# Mutating a minibinder against an initiator Rep protein

The target is an initiator Rep protein WH1 domain-containing protein from Alphaproteobacteria.

Target sequence: MSQTVAQKTNHTGFPKAGELIEITGAHALEASDRAILNLLYQHAHDSGRLTETDAEWELPMSALRPSRQHKGNERVRDSLDRLMRIVVTVPLPDAKTGEPRLVLTNLFEFFDLSADEGRPGATVRFGLPKKLRPILARSNRWGRIKAEVVCAMTSIYAMALYELVQLRSGLERCVEQIPIDRFRDLLGVPPGKLVRGPDFERRVIEPALLEVNGLSEMSVQIELTRLHARAPITGVTLAWWRKEGDDFRAAYAERQRSKAGRMARLRGQVEDVSIG

Starting binder: MDEEQILDLEEAIAALQAQIAELEANPKVSGTRDGRKYIRSLKRFLRALQRHLRRLERRERRERR

The structures and binding effects described here, however plausible, are computed rather than measured.

## Trial 1

Problem: Which way does predicted affinity move with the binder mutation Leu9→Glu?

Solution: Sharply downward. Leu9, on the binder's first helix, rests against target Cys174, while the glutamate variant has no reliable placement on the target. Burying a charge at this nonpolar contact is probably costly. The starting design remains the baseline.

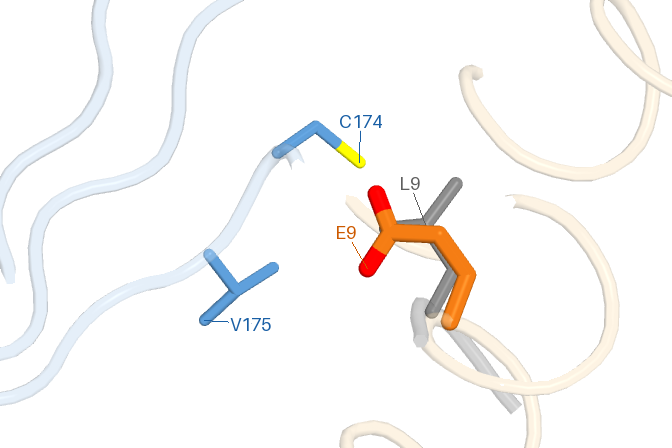
Leu9→Glu overlaid on the baseline pose, with the old side chain gray, the new one orange, and target Cys174 and Val175 blue. Dashes in these pictures mark polar contacts in a single prediction; the discussion ignores those that don't recur across predictions.

## Trial 2

Problem: Is Arg59→Asp expected to make the binder stick better?

Solution: No, predicted binding worsens. Arg59, on the binder's third helix, forms a salt bridge with target Glu244. Aspartate puts a negative charge beside that glutamate, likely turning attraction into repulsion. Arg59 stays.

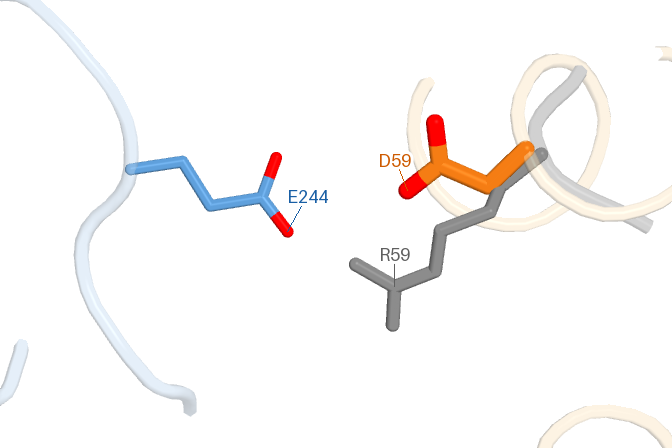
Arg59→Asp beside target Glu244.

## Trial 3

Problem: Does Leu9→Val help or hurt modelled binding?

Solution: It hurts badly. Leucine touches target Cys174, but with valine no convincing complex emerges. Being nonpolar is apparently not enough: valine is shorter and less comfortable in a helix, and either could matter. Leu9 stays.

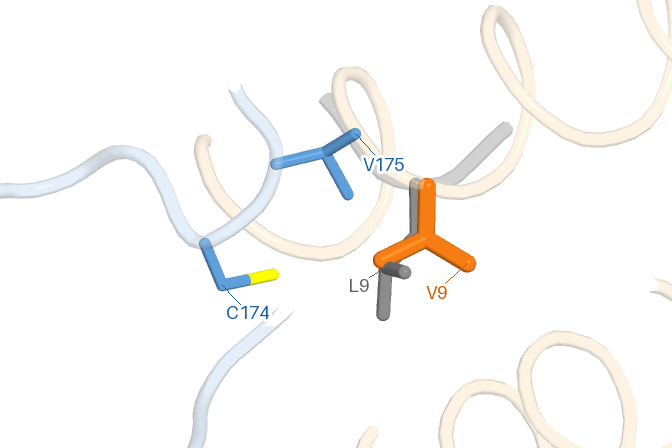
Leu9→Val with target Cys174 and Val175.

## Trial 4

Problem: What effect does Gln5→Lys/Ser41→Arg/Ala48→Thr/His52→Ile have on computed affinity?

Solution: Computed affinity decreases, so the baseline holds. Lys5 loses glutamine's backbone hydrogen bonds with target Leu171 and Glu172. Arg41 trades serine's hydrogen bond to target Glu223 for a salt bridge with target Glu201. Ile52 keeps histidine's contact with target Trp241, which Thr48 now also touches.

Binder Asp8 also loses its hydrogen bonds to the target backbone at Cys174 and Val175. The looser hold on this stretch may outweigh the gains, though no single mutation can be blamed.

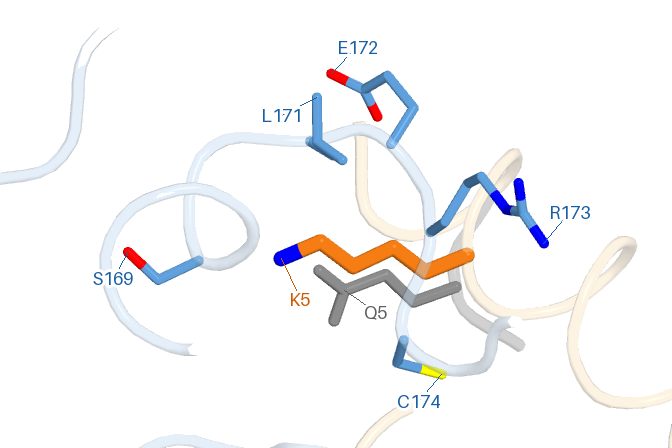
Gln5→Lys with target Leu171, Glu172, Arg173 and Cys174.

## Trial 5

Problem: Is His52→Arg predicted to make a better or a worse binder?

Solution: A better one, which becomes the baseline. Arginine preserves histidine's contact with target Trp241 and adds a salt bridge to target Glu244, which binder Arg55 now engages too. A long, positive side chain seems well suited to an aromatic ring with an acid nearby. The predicted gain comes despite binder Gln5 losing its hydrogen bonds to the target backbone.

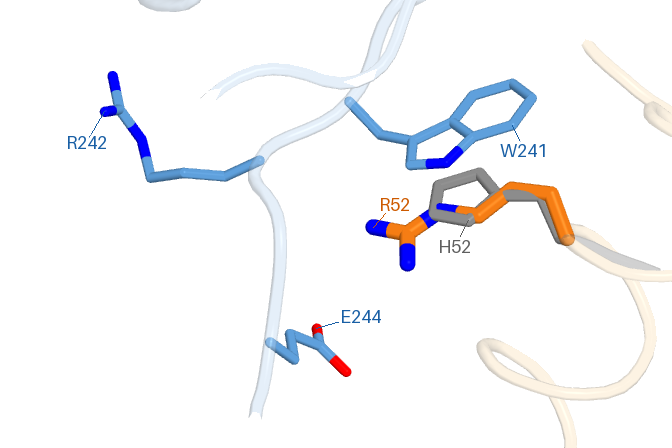
His52→Arg with target Trp241, Arg242 and Glu244.

## Trial 6

Problem: What verdict do the predictions give Met1→Lys/Gln5→Met/Ala48→Ile/Arg52→Leu?

Solution: Unfavorable; expected binding falls and the baseline stands. Position 1 only grazes target Glu172 either way, while position 5 shifts from target Cys174 to Glu172 and Arg173. Ile48 and Leu52 gain nonpolar contacts, including target Val273 and Ile275 respectively.

However, position 52 loses its salt bridge, and binder Asp8 again loses its hydrogen bonds to the target backbone. The extra packing apparently cannot compensate, although the mutations' individual effects are unresolved.

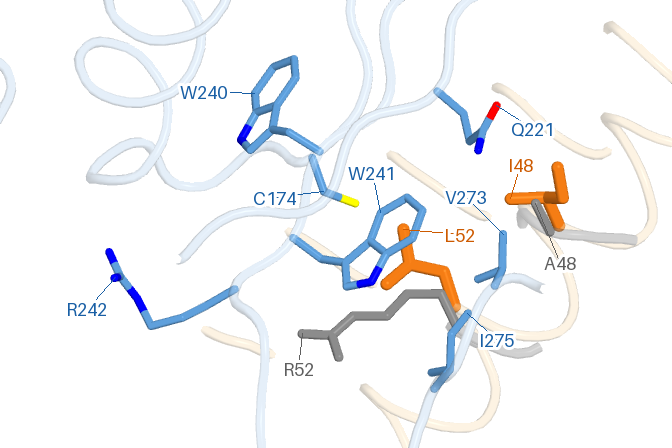
Arg52→Leu/Ala48→Ile with target Cys174, Gln221, Trp241, Val273 and Ile275.

## Trial 7

Problem: In which direction does Leu42→Glu move predicted affinity?

Solution: Steeply downward. Leu42, on the binder's third helix, lies against target Glu223. Glutamate keeps that contact but brings two negative charges together, which probably explains the drop. Leu42 stays.

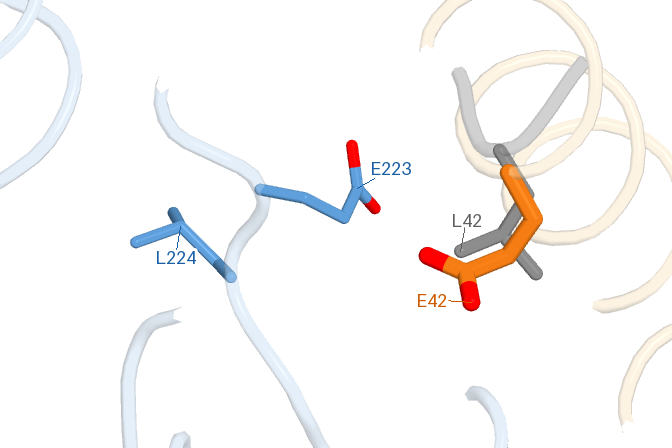
Leu42→Glu with target Glu223 and Leu224.

## Trial 8

Problem: Should we expect the binder to hold on more tightly with Arg52→Val?

Solution: No, predicted binding is far worse. Arginine spans target Trp241 and Glu244, whereas the valine variant cannot be placed with confidence. Valine offers no salt bridge and may be too small to pack against the ring as histidine, isoleucine and leucine do. Arg52 stays.

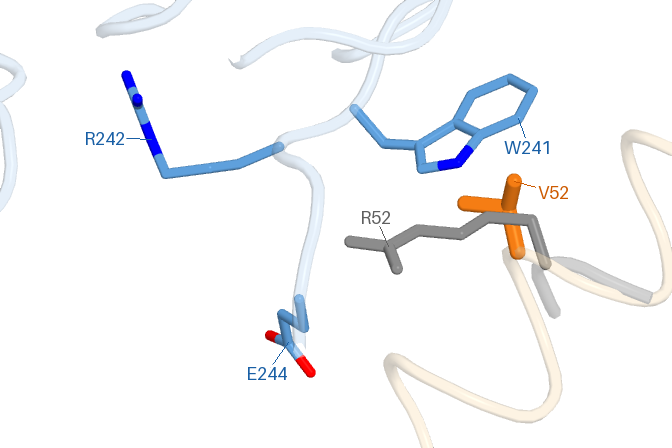
Arg52→Val with target Trp241, Arg242 and Glu244.

## Trial 9

Problem: Does Asp8→Ala/Leu9→Met/Tyr38→Ala/Phe45→Tyr help or hurt computed binding?

Solution: It hurts greatly, leaving no dependable complex, and is discarded. In the baseline, binder Asp8 and Leu9 meet target Cys174, Tyr38 leans on target Arg226 and Ala229, and Phe45 covers the target's strands. The alanines remove most of two contacting side chains, but any of the four mutations could be responsible.

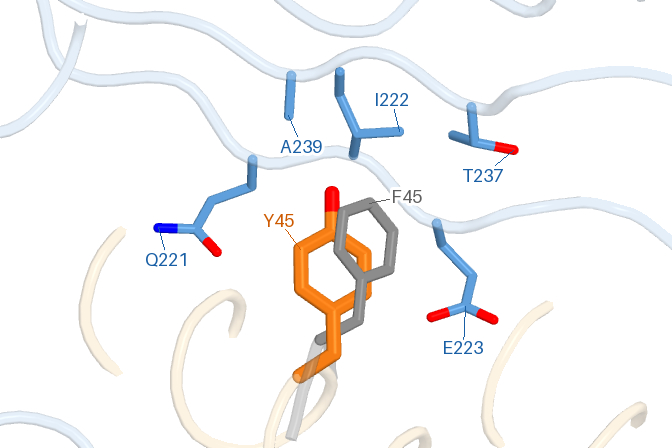
Phe45→Tyr in the combined variant, overlaid on the baseline pose, with target Gln221, Ile222, Glu223, Thr237 and Ala239.

## Trial 10

Problem: How does Phe45→Tyr alone affect modelled affinity?

Solution: Modelled affinity decreases sharply. Phe45, on the binder's third helix, sits across target Gln221, Ile222, Glu223, Thr237 and Ala239. Tyrosine adds only a hydroxyl, yet the binding arrangement becomes uncertain, perhaps because that group finds neither room nor a hydrogen-bond partner. This mutation could suffice to explain trial 9. Phe45 stays.

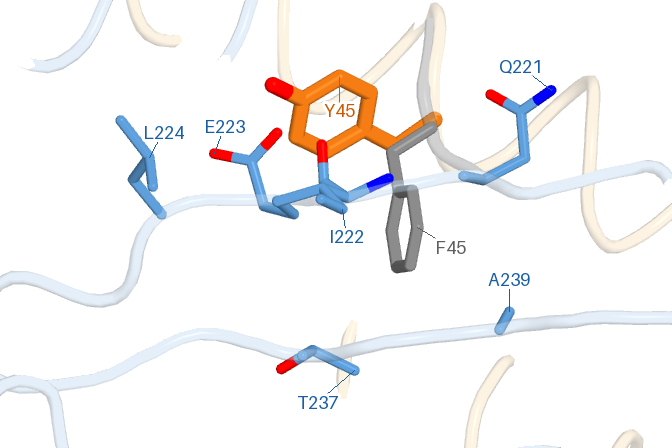
Phe45→Tyr overlaid on the baseline pose, with target Gln221 through Leu224, Thr237 and Ala239.

## Trial 11

Problem: Is the binder expected to be better or worse with Glu4→Gln/Tyr38→Gln/Phe45→Trp/Arg52→Glu?

Solution: Much worse, with no trustworthy pose, so the baseline is unchanged. Gln4 removes a negative charge near target Glu172, but Glu52 introduces one where arginine paired with target Glu244. Gln38 gives up an aromatic ring, and Trp45 may crowd the target's strands. These possible costs cannot be separated here.

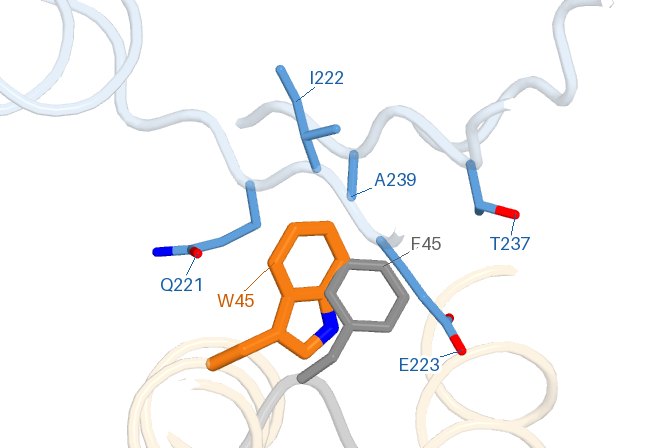
Phe45→Trp with target Gln221, Ile222, Glu223, Thr237 and Ala239.

## Trial 12

Problem: What is the computed verdict on Glu4→Leu/Gln5→His/Leu49→Ala/Arg59→Ala?

Solution: Strongly unfavorable; predicted binding plunges and the set is dropped. In the baseline, binder Glu4 and Gln5 touch target Glu172 and Cys174 respectively, Leu49 meets target Trp241, and Arg59 pairs with target Glu244. Trimming the last two to alanine is a plausible cause, but there is no reliable complex to inspect.

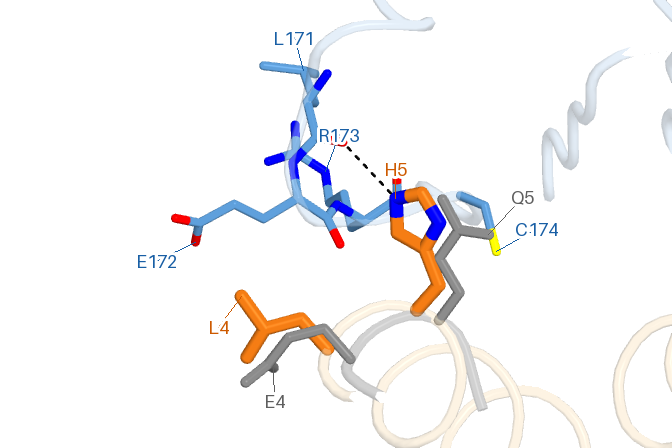
Gln5→His/Glu4→Leu with target Leu171 through Cys174.

## Trial 13

Problem: Where does expected affinity go with Leu49→Arg?

Solution: Far downward. Leucine nestles against target Trp241, while arginine leaves the binder without a credible pose. Arginine suits the same tryptophan from position 52, so position 49 may be more enclosed and less tolerant of charge. Leu49 stays.

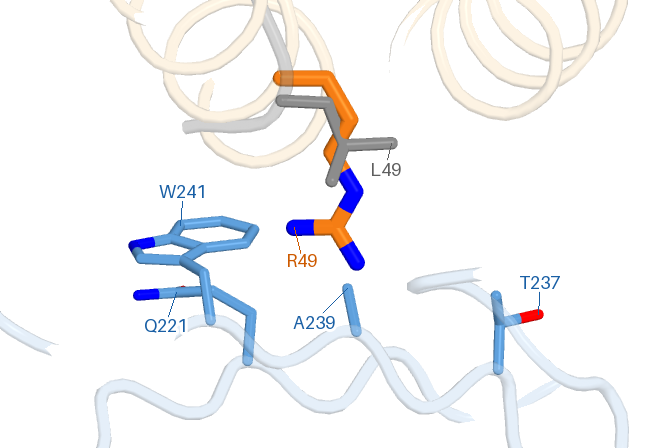
Leu49→Arg overlaid on the baseline pose, with target Gln221, Thr237, Ala239 and Trp241.

## Trial 14

Problem: Is Gln5→His alone predicted to make the binder stick better?

Solution: Yes, predicted binding improves, and this becomes the baseline. Glutamine touches only target Cys174. Histidine extends that contact to target Glu172 and Arg173 and restores the hydrogen bond to target Leu171's backbone. Its polar ring seems to suit this loop by packing and bonding at once. In trial 12, the accompanying mutations presumably mask this benefit.

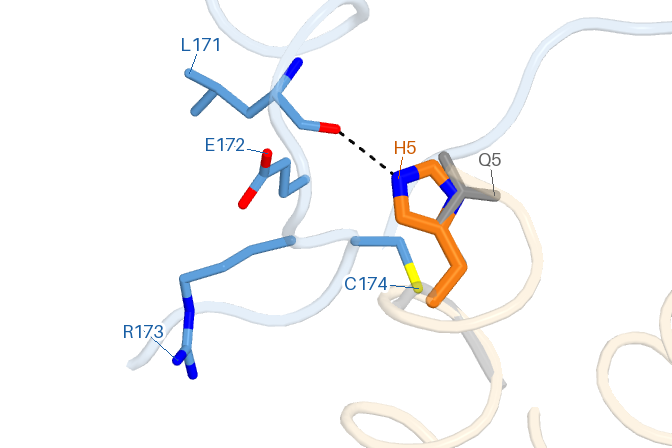
Gln5→His with target Leu171 through Cys174.

## Trial 15

Problem: Does Met1→Gly/Asp8→Asn/Leu16→Lys/Val29→Glu help or hurt predicted binding?

Solution: It helps, and all four mutations join the baseline. Gly1 gives up methionine's contact with target Leu171. Asn8 loses aspartate's salt bridge to target Arg173 but keeps the hydrogen bonds to the target backbone.

Where leucine had no lasting contact, Lys16 forms a salt bridge with target Glu223, although binder Ser41 loses its hydrogen bond there. On the binder's second helix, Glu29 rests against target His228 and hydrogen-bonds to the backbone of target Ala229, which valine only brushed. These additions plausibly outweigh the losses, but none is tested alone.

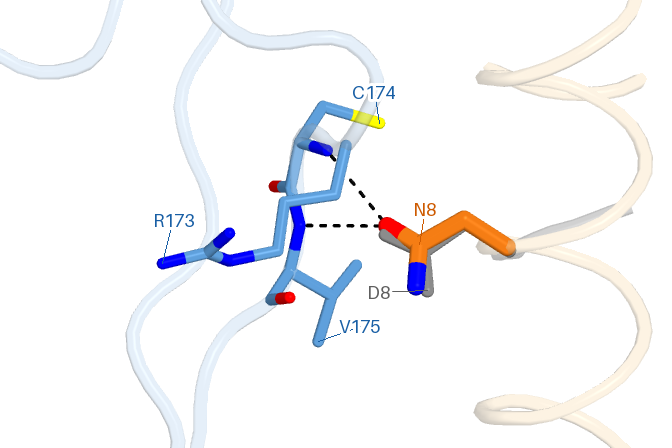
Asp8→Asn with target Arg173, Cys174 and Val175.

## What this target wants

The best design carries Met1→Gly/Gln5→His/Asp8→Asn/Leu16→Lys/Val29→Glu/His52→Arg. It is predicted to bind far better than the start, with a confidently modelled interface.

Final binder: GDEEHILNLEEAIAAKQAQIAELEANPKESGTRDGRKYIRSLKRFLRALQRRLRRLERRERRERR

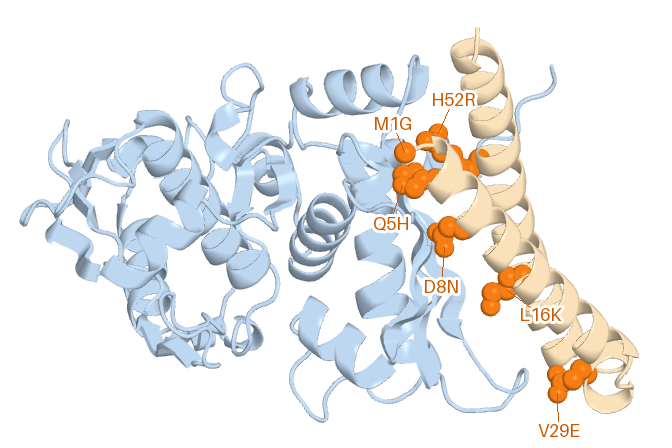
The final complex, with the target pale blue, the binder pale orange, and side chains that differ from the start as orange spheres.

The predictions favor a closely fitted nonpolar center: binder Leu9 against target Cys174, Phe45 across the target's strands, and Leu49 against target Trp241. Around it, they favor hydrogen bonds to the target backbone, supplied by binder His5, Asn8, Glu29 and Tyr38. They also favor complementary charges, with binder Arg52, Arg55 and Arg59 around target Glu244 and, less certainly, binder Lys16 at target Glu223.

They disfavor acids facing those two glutamates, and they disfavor disturbing the center, whether by glutamate at binder position 9 or arginine at 49. Shrinking position 52 to valine is also predicted to be very costly, as are mutations as mild-looking as Leu9→Val and Phe45→Tyr.